An isoleucine, flanked by leucines and a methionine, marked the middle of a greasy helical face on ribosome-binding factor A from Clostridia. From there the site ran past a pair of aspartates and across exposed strands to a helix rich in charged residues. A helical minibinder of 79 residues was edited against this surface. Nothing was measured: every structure and outcome described here was computed.

Target sequence: MSNNRPARVGDEIRRELADLLQHEVRDPRIPQLTSITAVEVSGDLSHANVFVSVMGSEEEKKACFQALSKAQGFFRTEIGKRMRLRVVPELHFKEDDSIDHAFRLNRLIDQAMGRVKASSASDSADTAVPAGDTTEPDGDLN

Starting binder: MIERMERRLREAFRENAAEARRVVKEYLREFEEMLEESLRRSEEEQRRELEELKRNLNRFLRLYLRLHMRMIMRERRRQ

Predicted starting complex, target first:
């Protein structure tokens, strides 16, 4: 039988943390659009990875995670009260970089398409005719 | 792969957020592997394939963002 309890506890912690961030936390280092994307609780329920999506510069993200980590005691106390847990998992805040990863993949594709286009232009330039140079960037998403 | 992964993402959001995150990470890893394979092909076939890969990446990303926002907004209304 698979162990569904860590998954259920994790999802409930996610909901409670989201509510706490929305209603109880007033730290300006935590941007308004910060969201808890997932919570993964260890099998013995002693630790939880809290995945957080933060929009901002690297400096703003760093400040946000520092604020979240500093507030761990507050979060654990409130989670314990709301969920009536015997043992409240230790919270480890981690960045969810999925959107940044997708952007990086888009840039890699744009760069590769630019190289393919540049290679075709180079082949044209090898024939000493620059005429093929006129309008192709409209389809290039660089 | 894109239709299968989109179906899996929808199913994962019905289960829990941790499963949805795992599906997203899996898709991005598999996508990166396909991209690397595509980059080794001939220039003409590569361009057409890269364009399709880009469309599929963005299609999946939009689905993920829509489902994630629905989860957030549904939970805020319960509060």
């Amino acid at each position: 039988m698979s162990n569904n309890r860590p998954a259920r506890v994790g999802d409930e912690i996610r909901r409670e943390l989201a509510d706490l961030l929305q209603h109880e936390v007033r730290d300006p280092r935590i941007p308004q659009l910060t969201s808890i994307t997932a919570v993964e609780v260890s099998g013995d329920l002693s630790h939880a990875n809290v995945f957080v999506s933060v929009m901002g510069s690297e400096e703003e993200k760093k400040a946000c995670f520092q604020a979240l980590s500093k507030a761990q005691g507050f979060f654990r106390t409130e989670i314990g009260k709301r969920m009536r847990l015997r043992v409240v998992p230790e919270l480890h805040f981690k960045e969810d970089d999925s959107i940044d990863h997708a952007f990086r993949l888009n840039r890699l594709i744009d760069q590769a398409m630019g190289r393919v286009k540049a290679s075709s232009a180079s082949d044209s330039a090898d024939t000493a005719v620059p005429a093929g140079d006129t309008t192709e960037p409209d389809g290039d998403l660089n | 792969m894109i239709e299968r992964m989109e179906r899996r993402l929808r199913e994962a959001f019905r289960e829990n957020a941790a499963e949805a995150r795992r599906v997203v990470k899996e898709y991005l890893r598999e996508f990166e592997e396909m991209l690397e394979e595509s980059l080794r092909r001939s220039e003409e076939e590569q361009r057409r394939e890269l364009e399709e890969l880009k469309r599929n990446l963005n299609r999946f990303l939009r689905l993920y963002l829509r489902l994630h926002m629905r989860m957030i907004m549904r939970e805020r209304r319960r509060q």

The binder's second and third helices made most of the initial contacts. Each variant was built on the best design so far, the working design, and compared with it.

Binding-wise, the R47M/E51R variant was predicted to be improved. On the third helix, R47 had rested on target V116 alone, whereas methionine also reached M113 and K117. A flexible, nonpolar chain plausibly suited this greasy patch, although the two edits were not separated. Position 51 only grazed target M113 before and after. Both edits were carried forward.

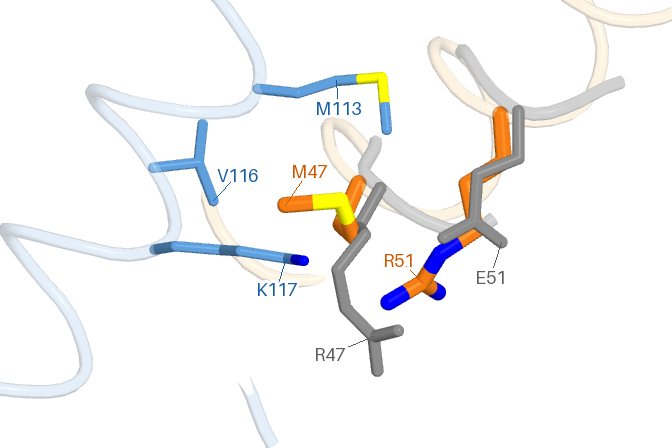
R47M/E51R beside target M113, V116 and K117, with old side chains gray, new ones orange and target residues blue. In every panel, a dashed line is a polar contact in that particular model; the description keeps to bonds found in a majority of the models.

For L35K/L53M/E75D/R78Q, computed affinity was greatly diminished. Lysine replaced a second-helix leucine lying on target L108 and I109. It kept those neighbors and added L105, but placing a charge among them was the likeliest cost. Binder M53 still met target I109, and binder D75 preserved the salt bridge to target R14.

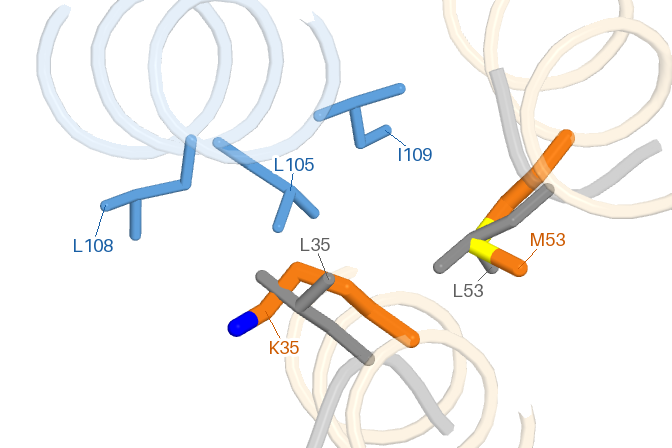
L35K and L53M with target L105, L108 and I109.

In the R21H/E52R/H68Y variant, the modelled interaction was strengthened. Histidine, like the arginine before it, lay on A38 and F51 of the target's strands, but traded a salt bridge to D96 for a hydrogen bond and packing. Tyrosine retained the old histidine's contacts with target S35 and T37, while position 52 had no lasting partner. Such similar contacts left the gain unexplained. This became the working design.

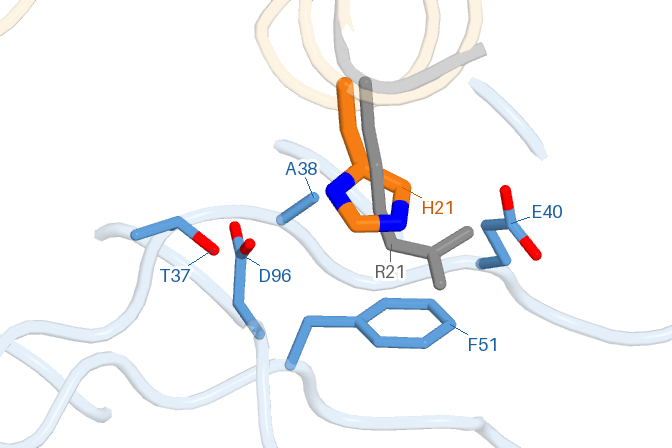
R21H with target T37, A38, E40, F51 and D96.

The L39V/M47G/L50M/M71I variant's predicted affinity sank far below that of the working design. Glycine gave up the methionine's spread over target M113, V116 and K117, and binder M50 lost the leucine's contact with I109. Position 71 drew back from target R14, and position 39 from A112. The loss of so much nonpolar packing probably accounted for the decline.

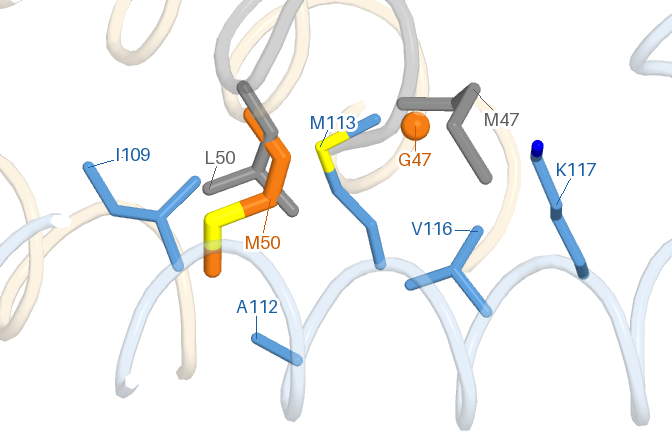
L50M and M47G with target I109, A112, M113, V116 and K117.

One would have expected the R10E/E15R/H21R/N58S variant to bind about as tightly as the working design. The restored arginine formed salt bridges with target E40 and D96, while serine lost the asparagine's hydrogen bond to N106. The two first-helix edits made no stable contact. Either these effects cancelled or each was small, and the edits were not kept.

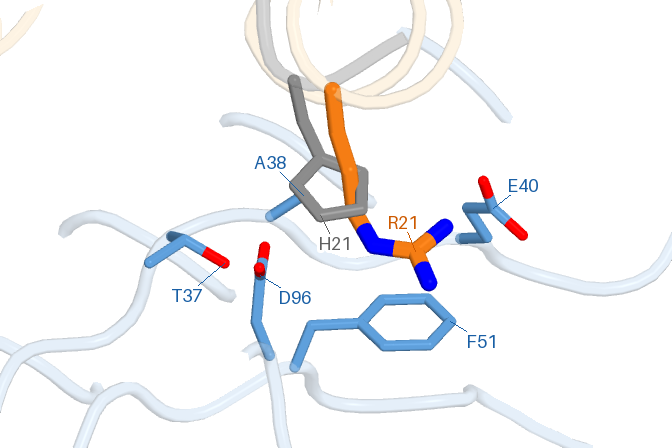
H21R with target T37, A38, E40, F51 and D96.

Binding-wise, H21I/V24Y was predicted to be severely impaired. Isoleucine held only target A38, losing F51 and D96, both of which histidine and arginine had engaged. Tyrosine gained a hydrogen bond to the backbone of target S98, but neighboring binder K25 lost its salt bridge to D97. Polar partners for the two aspartates appeared to matter.

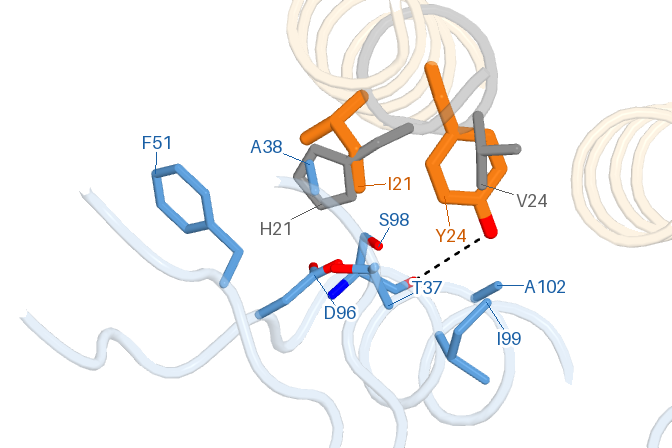
H21I/V24Y with target T37, A38, F51, D96, S98, I99 and A102.

With A17T/E32A/K54R, computed affinity was sharply reduced. Threonine kept the alanine's place against target R14 and A38 and added hydrogen bonding to D11. Binder A32 barely reached target L105, on which glutamate had rested. Arginine retained the lysine's salt bridge to target D110 but lost its hydrogen bond to N106. These modest changes did not single out a cause.

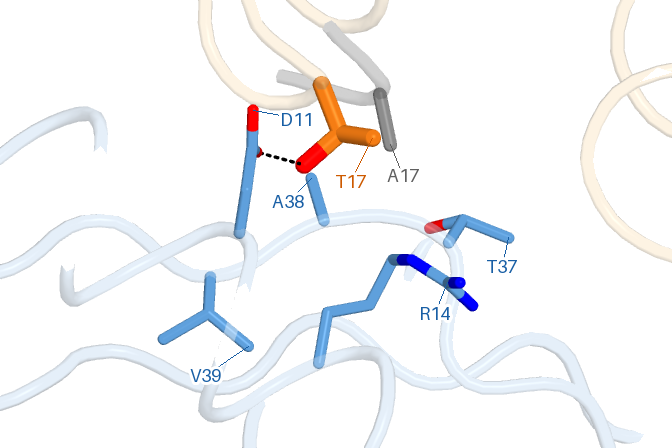
A17T with target D11, R14, T37, A38 and V39.

In the E32A/K54Q/L57F variant, the predicted interaction was greatly weakened, and the binder could not be placed reliably. Glutamine removed the charge that had paired with target D110, and alanine again shortened a side chain lying on L105. Phenylalanine replaced a leucine packed on target L105 and N106, with consequences that could not be judged separately.

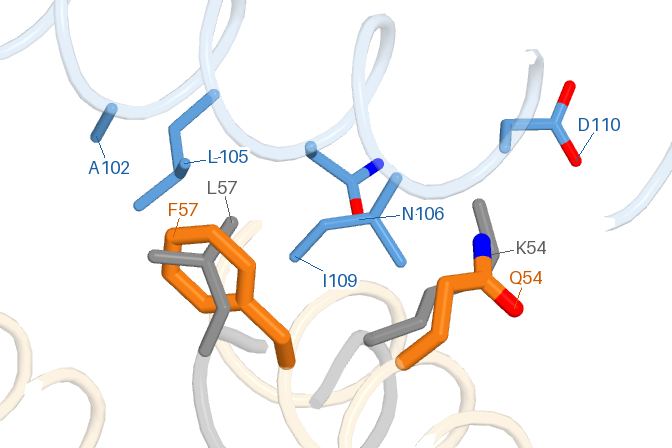
K54Q and L57F with target A102, L105, N106, I109 and D110.

The N16H/L28A/L53H variant's modelled affinity fell far below the working design's, with no convincing binding arrangement. Binder L28 had covered target S98, H101 and A102, a span too wide for alanine. Histidine at 53 put a polar ring where leucine had met target I109. Either seemed a likelier cause than the edit at loop position 16, which had scarcely touched the target.

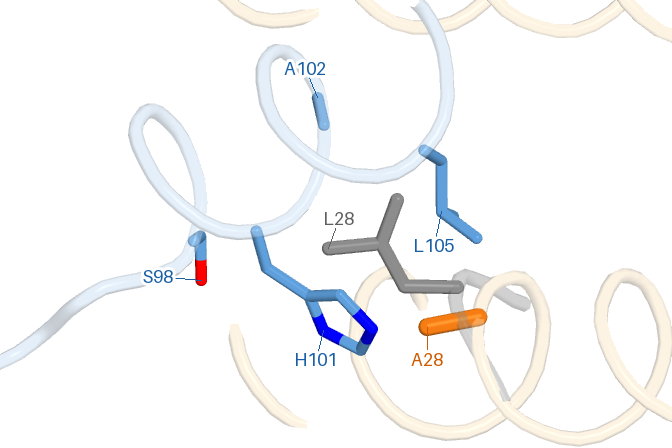
L28A, laid onto the earlier design's pose, with target S98, H101, A102 and L105.

One would have expected E43I/R51E/E75S/Q79H to bind much more weakly, and its position on the target was uncertain. Isoleucine could not reproduce the hydrogen bond from binder E43 to target S119, nor serine the salt bridge from binder E75 to target R14. Polar anchors at both ends of the third helix were thus presumably lost together. Positions 51 and 79 had made only glancing contacts.

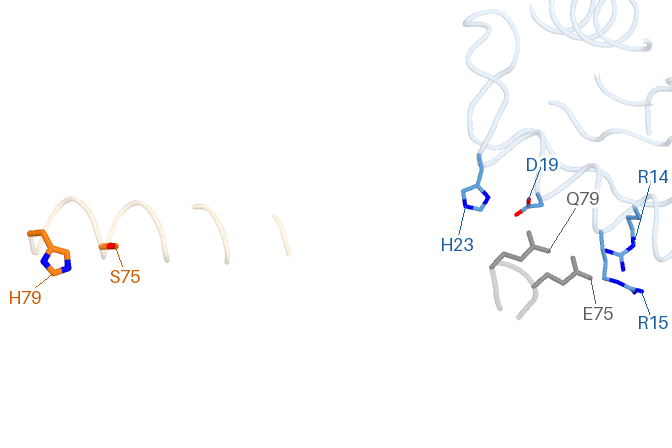
E75S and Q79H, laid onto the earlier design's pose, with target R14, R15, D19 and H23.

Binding-wise, the E43R/L57Y/E75D variant was predicted to be essentially unchanged. Arginine turned a like-charge approach to target D123 into a salt bridge. Tyrosine added packing on target I109 and a hydrogen bond to the backbone of A102, so a ring could fit at 57. However, the binder shifted, its L50 leaving target I109 and its N58 releasing N106, which perhaps offset the gains. The working design stood.

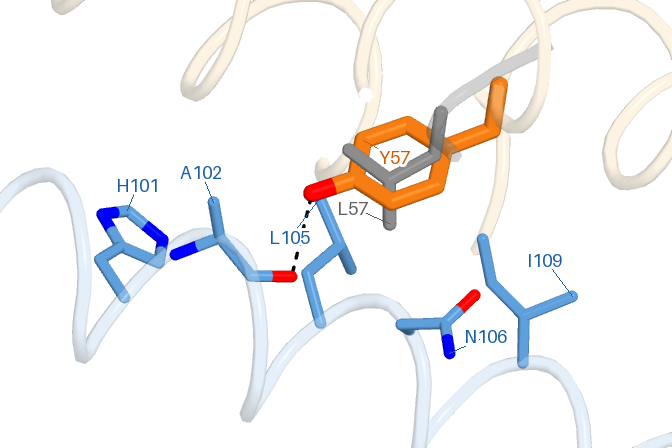
L57Y with target H101, A102, L105, N106 and I109.

For E43H/L50V, computed affinity dropped steeply, and no dependable complex emerged. Binder L50 had spanned target I109, A112 and M113; valine, shorter and less suited to a helix, probably could not. Histidine also replaced the glutamate bonded to target S119, so the blame remained shared.

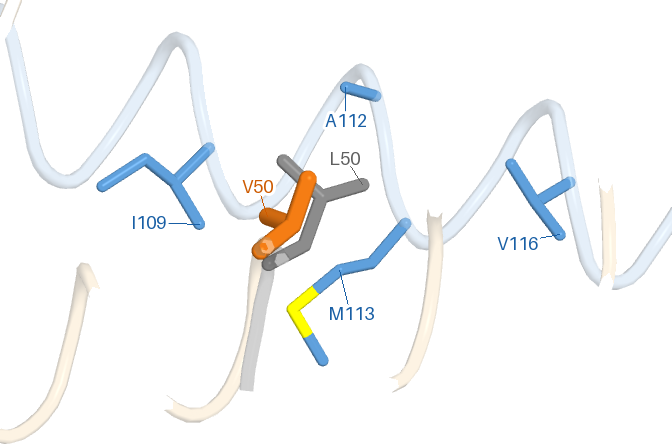
L50V, laid onto the earlier design's pose, with target I109, A112, M113 and V116.

In the A17V/E32Q/M71N variant, the modelled interaction was much weakened, again without a trustworthy placement. Binder A17 had nestled against target R14 and A38, where a branched side chain may have been awkward. Asparagine removed the methionine that lay along target R14, and glutamine neutralized the glutamate beside L105.

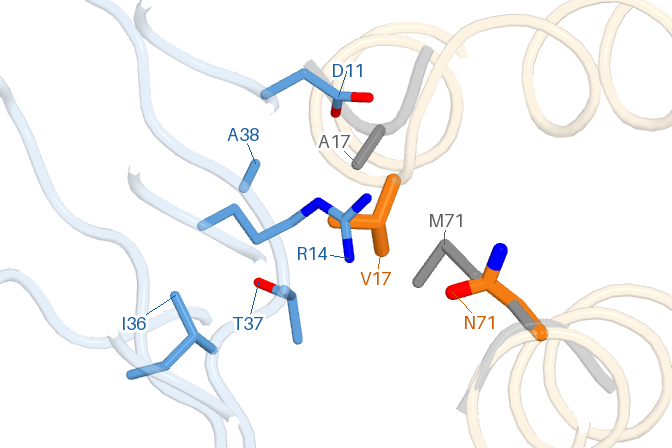
A17V and M71N, laid onto the earlier design's pose, with target D11, R14, I36, T37 and A38.

The E15R/L61K/Y64M/E75D variant's predicted affinity rose above that of the working design. On the third helix, lysine extended the leucine's contact from target A102 to F103, and methionine added S98 to the tyrosine's contact with I99. Long, flexible chains may have followed this surface better, though no edit was isolated. Aspartate kept the bridge to target R14, and binder R15 merely brushed D11. Binder I72 also settled on target S35. All four edits were carried forward.

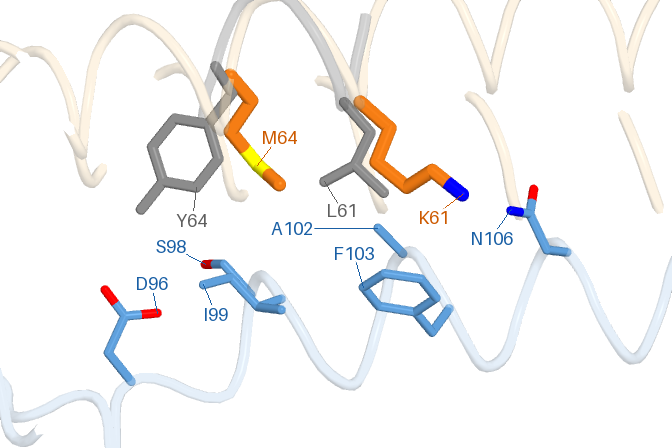
L61K and Y64M with target D96, S98, I99, A102, F103 and N106.

One would have expected the N16D/L50S variant to bind far more weakly. Serine kept only target M113 of the leucine's three partners, leaving I109 and A112. Aspartate lost a faint contact with target D11, possibly through repulsion, and the backbone hydrogen bond from binder A17 to D11 disappeared too.

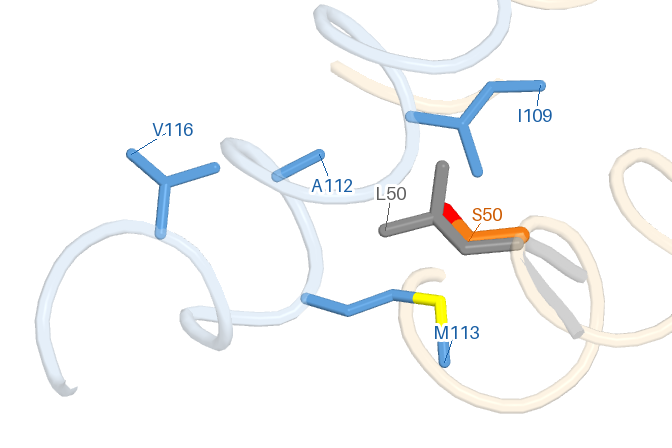
L50S with target I109, A112, M113 and V116.

Binding-wise, V24L/E43Q/D75V/R78Q was predicted to be badly impaired. Glutamine at 43 preserved the hydrogen bond to target S119, and position 24 still only skimmed S98. The clearer losses lay near the binder's C-terminus, where valine gave up the salt bridge to target R14 and Q78 no longer packed on target R15. These were the more probable causes.

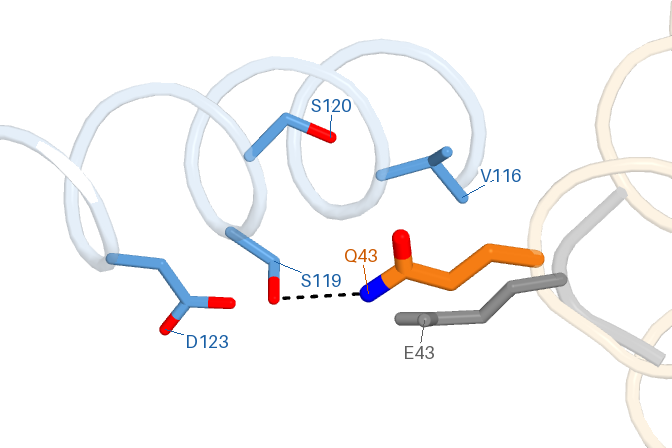
E43Q with target V116, S119, S120 and D123.

The best design overall therefore combined R47M/E51R, R21H/E52R/H68Y and E15R/L61K/Y64M/E75D. It was predicted to bind far better than the starting binder, with a confidently modelled interface.

Final binder: MIERMERRLREAFRRNAAEAHRVVKEYLREFEEMLEESLRRSEEEQMRELRRLKRNLNRFKRLMLRLYMRMIMRDRRRQ

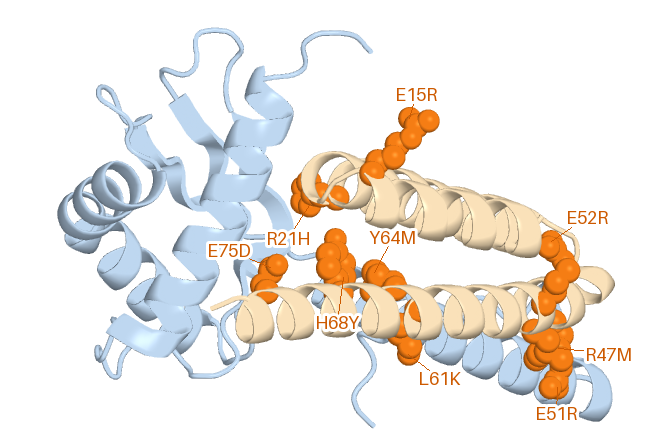
The whole final complex, with the target pale blue, the binder pale orange and side chains differing from the start as orange spheres.

Because edits always came in groups, the preferences at single positions remained inferences. Above all, the predictions favored nonpolar cover for the target helix from A102 to V116: leucines at binder positions 28, 35, 50 and 53, methionine at 47, and leucine or possibly tyrosine at 57. Every variant that replaced L50 fared much worse. Nearer target I99 and F103, they favored flexible M64 and K61, with Y68 on the adjoining strand.

Around this core, the predictions favored lysine at binder position 54 for target D110, histidine or arginine at 21 for F51 and D96, and an acid of either length at 75 for R14. Binder A17, E32 and M71 were best left alone. The changes to avoid were shortening the core side chains, introducing charged or polar groups beside target L108 and I109, and stripping the target's charged residues of their partners.